# A nanobody against a SUI1 domain, edit by edit

A glycine sits in a loop just past the end of a helix on the target, a SUI1 domain-containing protein from Amniota. With no side chain, it leaves its backbone open to a binder, amid hydrophobic residues and lysines. All structures and outcomes here were computed, and none was measured in an experiment.

Target sequence: MSAIQNLHSFDPFADASKGDELLPGGAEDYIHIRIQQRNGRKTLTTVQGIADDYDKKKLVKAFKKKFACNGTVIEHPEYGEVIQLQGDQRKNICQFLIEIGLAKDDQLKVHGF

Starting nanobody: EVQLVESGGGLVQPGGSLRLSCAASGFTSPYFTTYWVRQAPGKGLEWVATIGVAPSVIYYVDSVKGRFTISRDNAKKSLYLQMNSLRAEDTAVYYCARKDFDLDSDSTPLVVREYRGQGTLVTVSS

Numbering runs sequentially along each chain, without an antibody scheme. Each variant was compared with the parent, the best design up to that point, and its edits were dropped unless it became the new parent.

## The edges of the site

The first variant combined Y35→N in CDR1 with S105→D in CDR3. Y35 had no stable target contact, and S105 only grazed target K61 and K65. The pair was predicted to weaken binding, and no reliable pose emerged. Y35 may have supported the binder's own loops, but the two effects could not be separated.

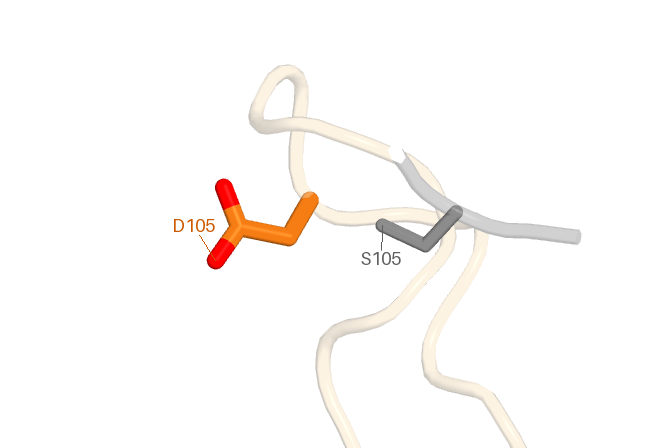
S105→D is overlaid on the parent's pose, with no target residue near enough to draw; close-ups show old side chains gray, new ones orange and target residues blue. In every panel, a dashed line is a polar contact in that particular model; only those that persist from model to model count as bonds in the text.

Next came V57→N and V111→A. V57 rested against target G101, A103 and K104, while V111 had no steady partner. Predicted binding weakened sharply, and the complex could not be placed with confidence. A polar amide may have suited that surface poorly, though the loss of V111 could also have mattered.

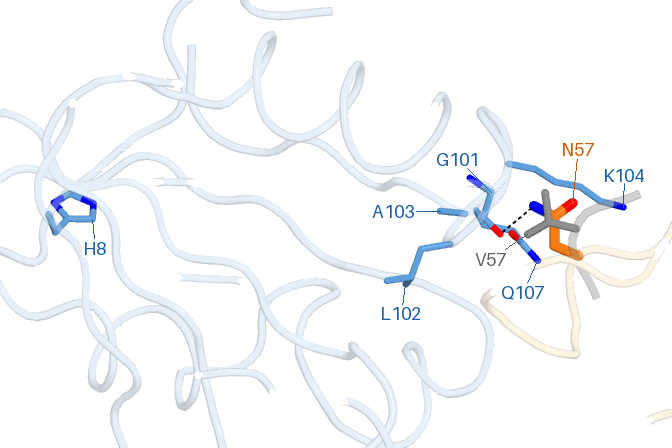
V57→N is shown near target G101, A103 and K104.

## CDR1, CDR2 and the glycine loop

V53→T changed a CDR2 residue that packed against target L102 and formed backbone hydrogen bonds with target I100 and G101. The edit was predicted to strengthen binding greatly, and this variant became the parent.

In a shifted pose, the threonine hydroxyl bonded to the backbone of target I100. T53 also kept the G101 bond, gained a backbone hydrogen bond with target Y54, and nestled against target Y54, G101 and L102. Elsewhere, binder Y31 reached target L59 and binder S56 bonded to target Q107. Threonine is nearly valine's shape, so it probably satisfied a polar backbone group without sacrificing fit.

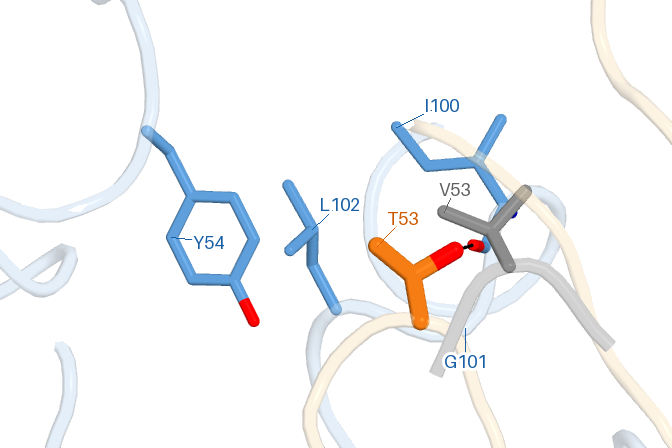
V53→T is shown among target Y54, I100, G101 and L102.

T33→M lengthened a CDR1 side chain that brushed target I100 and G101. Predicted binding stayed about level. Methionine packed against both residues, and binder Y31 met target Y54, but the added contact brought no evident benefit.

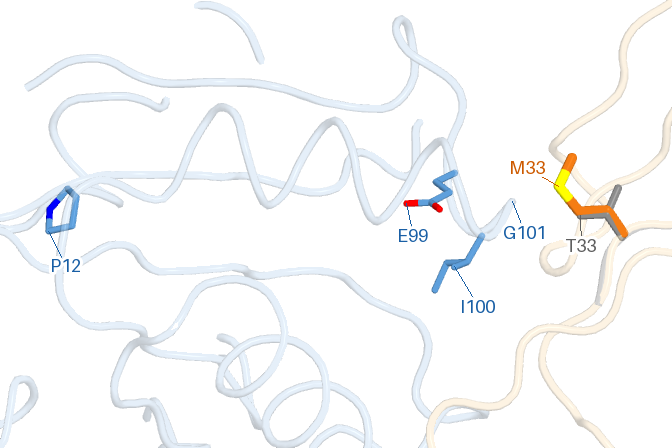
T33→M appears beside target E99, I100 and G101.

A54→F was paired with T108→Y. Binder A54 touched target L102 and shared a backbone hydrogen bond with target G101, while T108 skimmed target K66. Together they were predicted to diminish binding severely. F54 kept the bond and contacted target A51, Y54 and L102, and Y108 lay against target K65 and K66. These contacts did not explain the loss, although either ring may have been hard to accommodate.

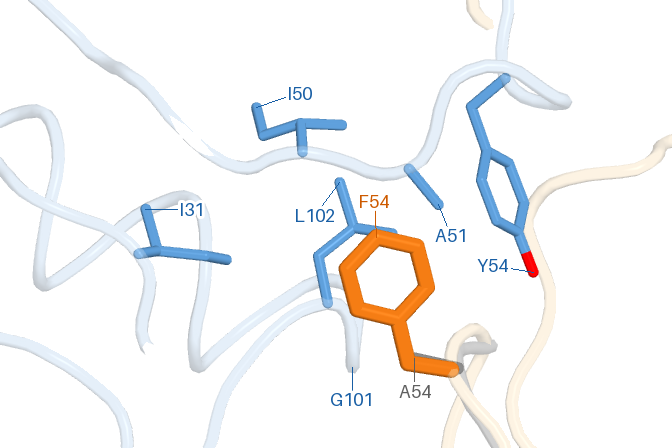
A54→F is drawn with target A51, Y54, G101 and L102.

Within CDR1, Y31→F came with T33→I. Y31 leaned on target L59, and T33 lightly touched target I100 and G101. This variant was predicted to boost binding, and both edits were carried forward. F31 packed against target K58, L59 and L102, binder L103 gained contact with target K58 and L59, and I33 remained peripheral. Losing the hydroxyl may have let the ring settle into hydrophobic surroundings, but that edit was never tested alone.

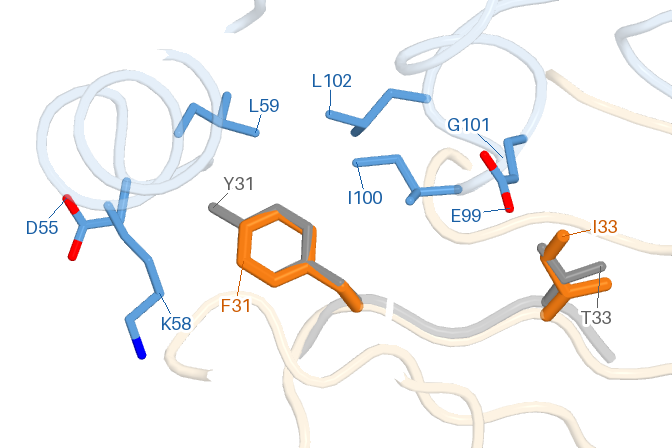
Y31→F and T33→I appear with target K58, L59, I100, G101 and L102.

## Along the helices and their lysines

Y59→N and F101→M replaced two aromatic residues. Binder Y59 lay against target K104, and binder F101 against target E99 and I100. A large drop in predicted binding followed, with no dependable pose. Either ring may have supplied a broad packing surface that its replacement lacked.

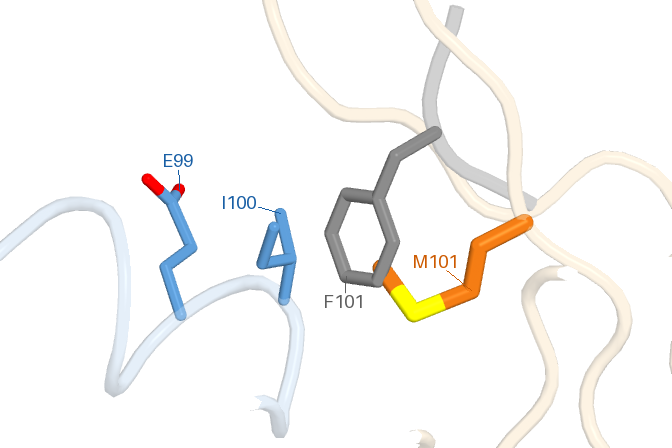
F101→M is shown next to target E99 and I100.

E114→D shortened a CDR3 residue with no lasting target contact. Binding was predicted to change little. D114 kept the charge and likewise made no steady contact, although binder S105 gained a backbone hydrogen bond with target K65.

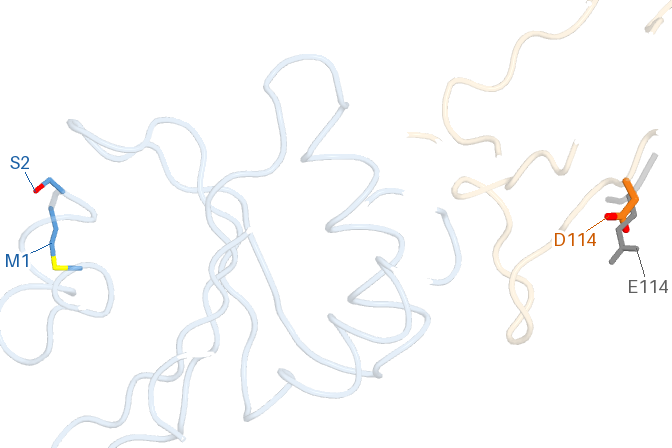
E114→D is drawn with target M1 and S2.

Another variant joined S105→D with D106→M. S105 grazed target K66, and D106 formed a salt bridge with target K65. The predicted effect on binding was negligible. D105 found no steady partner, while M106 packed along target K65. The salt bridge may have been dispensable, or the new packing may have offset its loss.

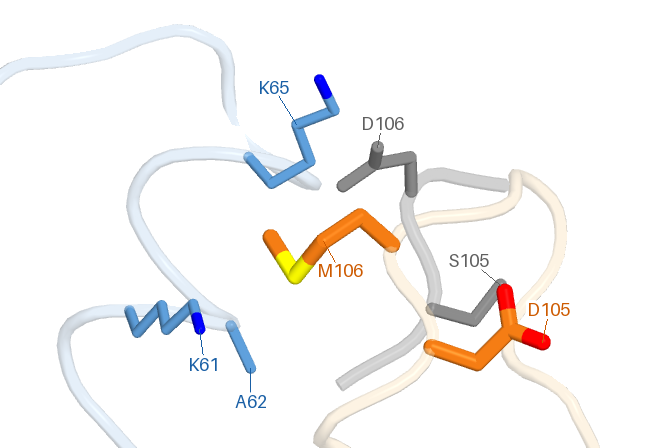
D106→M and S105→D appear near target K61, A62 and K65.

I33→T was combined with V57→Y. I33 made glancing contact with target I100 and G101, while V57 sat on target G101, A103 and K104. The combination was predicted to weaken binding. Y57 retained those neighbours, reached target I98 and hydrogen-bonded to its backbone, while T33 stayed marginal. The contacts offered no clear reason for the decline.

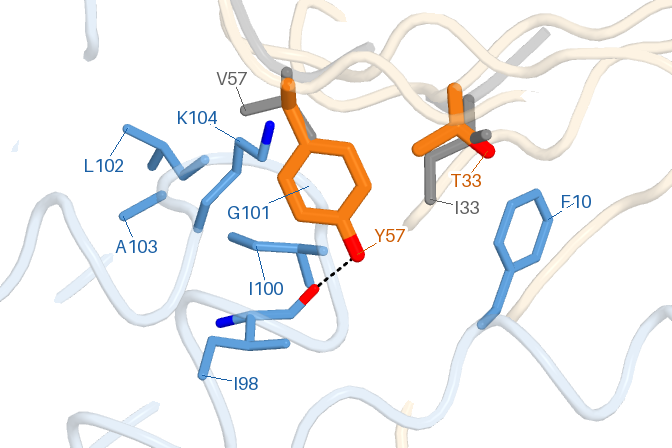
V57→Y and I33→T are shown with target I98, I100, G101, A103 and K104.

L103→V and L110→D altered two CDR3 leucines. L103 spanned target K58, L59, A62 and F96, and L110 also touched that phenylalanine. Modelled binding diminished. V103 reached only target K58 and A62, and D110 merely brushed target K66. Lost hydrophobic cover on target L59 and F96 was a plausible cause.

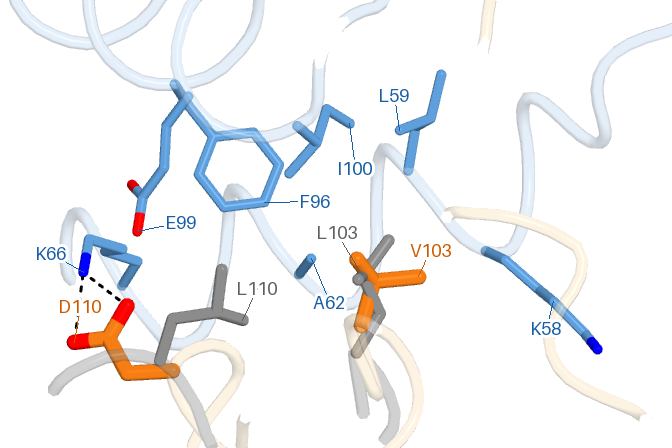
L103→V and L110→D appear with target K58, L59, A62, K66 and F96.

## Around the helix end and the CDR3 rim

I33→V trimmed a side chain at the fringe of target I100 and G101. It left predicted binding essentially unchanged. Valine made the same faint contacts, consistent with a tolerant position.

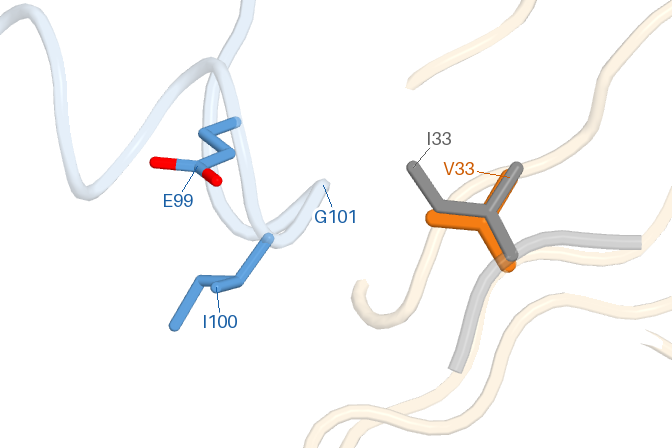
I33→V is drawn beside target E99, I100 and G101.

T53→V came with E114→Y. T53 hydrogen-bonded with target Y54, I100 and G101 and packed against target L102, whereas E114 had no steady contact. These edits were predicted to diminish binding. V53 lost the bond to target I100, binder F31 let go of target L102, and binder L103 left target A62. Y114 found no partner. The missing hydroxyl was the likelier cause, given the earlier single edit at position 53.

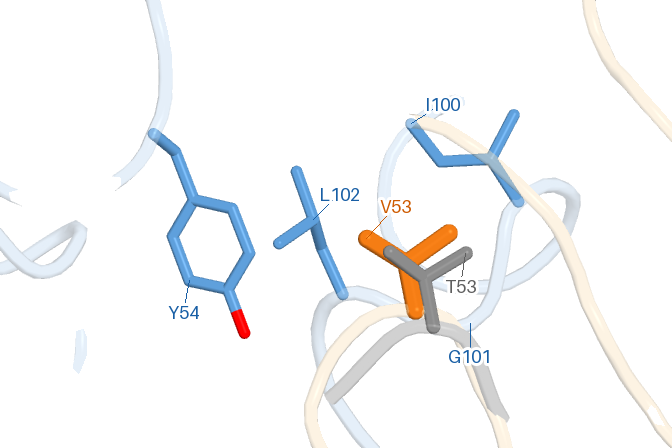
T53→V is shown among target Y54, I100, G101 and L102.

P109→E replaced a CDR3 proline that just reached target K66. Binding was predicted to strengthen, making this variant the parent. E109 had no stable target contact, but binder S105 gained a backbone hydrogen bond with target K65. That bond had also appeared with E114→D without benefit, so it was an incomplete explanation. A freer loop or general attraction to the nearby lysines may have helped.

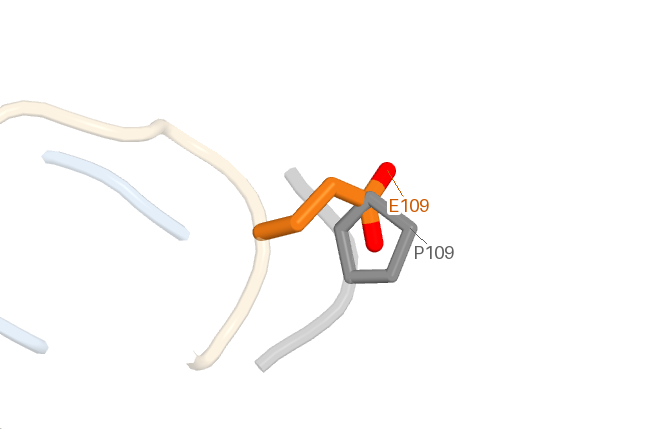
P109→E is shown with no target residue close enough to draw.

K99→E accompanied F101→V. Binder K99 made no consistent target contact, and binder F101 rested on target I100. The variant was predicted to weaken binding drastically and yielded no trustworthy pose. Valine may have been too short to replace the ring, and the charge reversal may have disturbed CDR3.

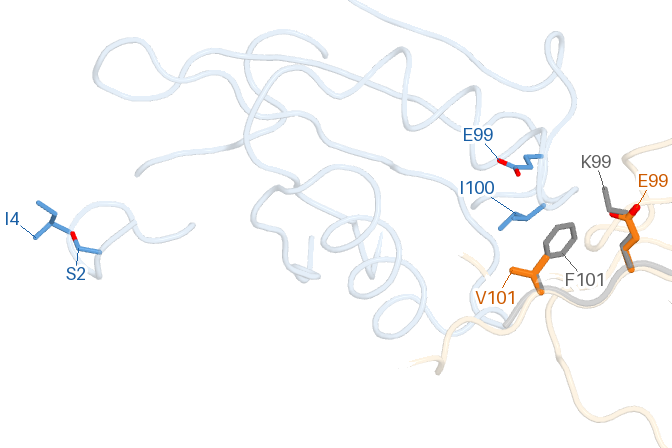
F101→V and K99→E appear with target S2, I4, E99 and I100.

G52→T was tried with F101→Y. Binder G52 skimmed target G101, while binder F101 again lay on target I100. Predicted binding fell steeply, leaving the pose uncertain. A side chain at 52 could have crowded the target loop, or the tyrosine hydroxyl could have been buried without a partner.

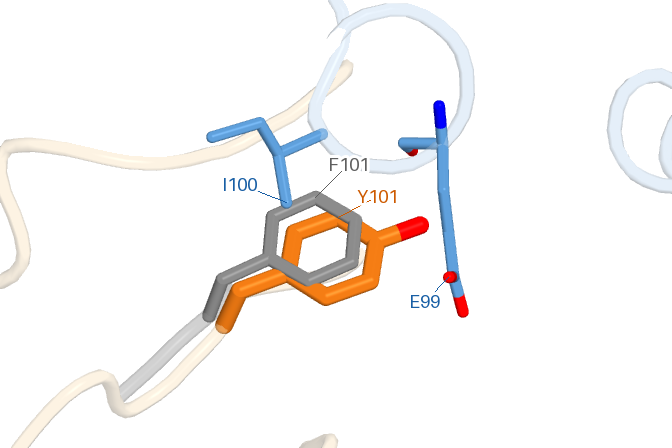
F101→Y is overlaid on the parent's pose beside target E99 and I100.

T53→I edited the residue that lay between target Y54 and L102 and bonded to the backbone of target I100. This edit alone was predicted to diminish binding greatly. The pose shifted, and I53 kept threonine's other contacts but lost the I100 bond. Like valine, isoleucine lacks a hydroxyl, and its extra bulk probably made the fit harder.

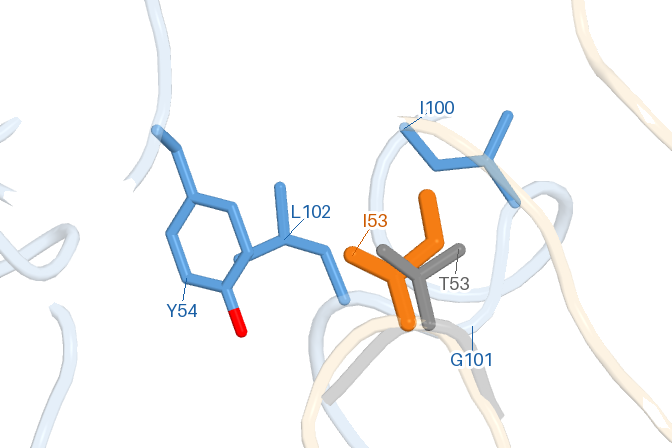
T53→I is drawn with target Y54, I100, G101 and L102.

## The interface as a whole

The best design carried Y31→F, T33→I, V53→T and P109→E. It had a confidently modelled interface and was predicted to bind far more strongly than the start.

Final sequence: EVQLVESGGGLVQPGGSLRLSCAASGFTSPFFITYWVRQAPGKGLEWVATIGTAPSVIYYVDSVKGRFTISRDNAKKSLYLQMNSLRAEDTAVYYCARKDFDLDSDSTELVVREYRGQGTLVTVSS

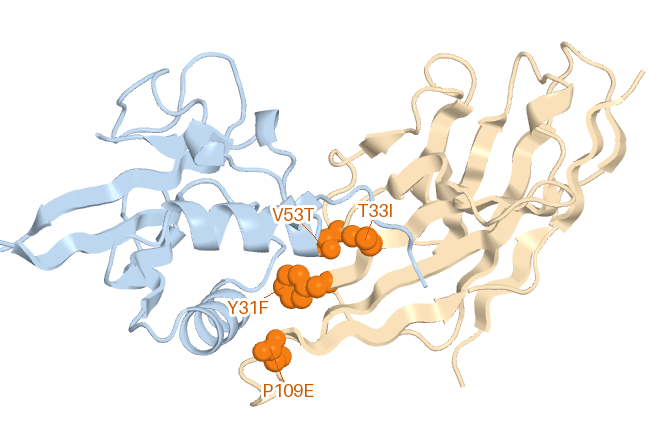
The final complex shows the target in pale blue, the binder in pale orange and side chains that differ from the start as orange spheres.

Above all, the predictions favored threonine at binder position 53, compact enough to fit beside target Y54 and L102 and able to bond to the backbone of target I100. Around it they favored hydrophobic packing, with binder F31 and L103 on target L59, F101 on target I100, and L110 on target F96. In CDR2, they preferred small residues at 52 and 54, valine at 57, and tyrosine at 59 against target K104. These surrounding preferences came from paired edits and were less certain.

At the rim, glutamate was favored over proline at 109, while position 33 tolerated several side chains. The predictions argued against a purely hydrophobic residue at 53 and, more tentatively, against bulky rings at 54 or 57, replacing F101, or making the packing residues polar. Extra contact alone did not reliably strengthen predicted binding.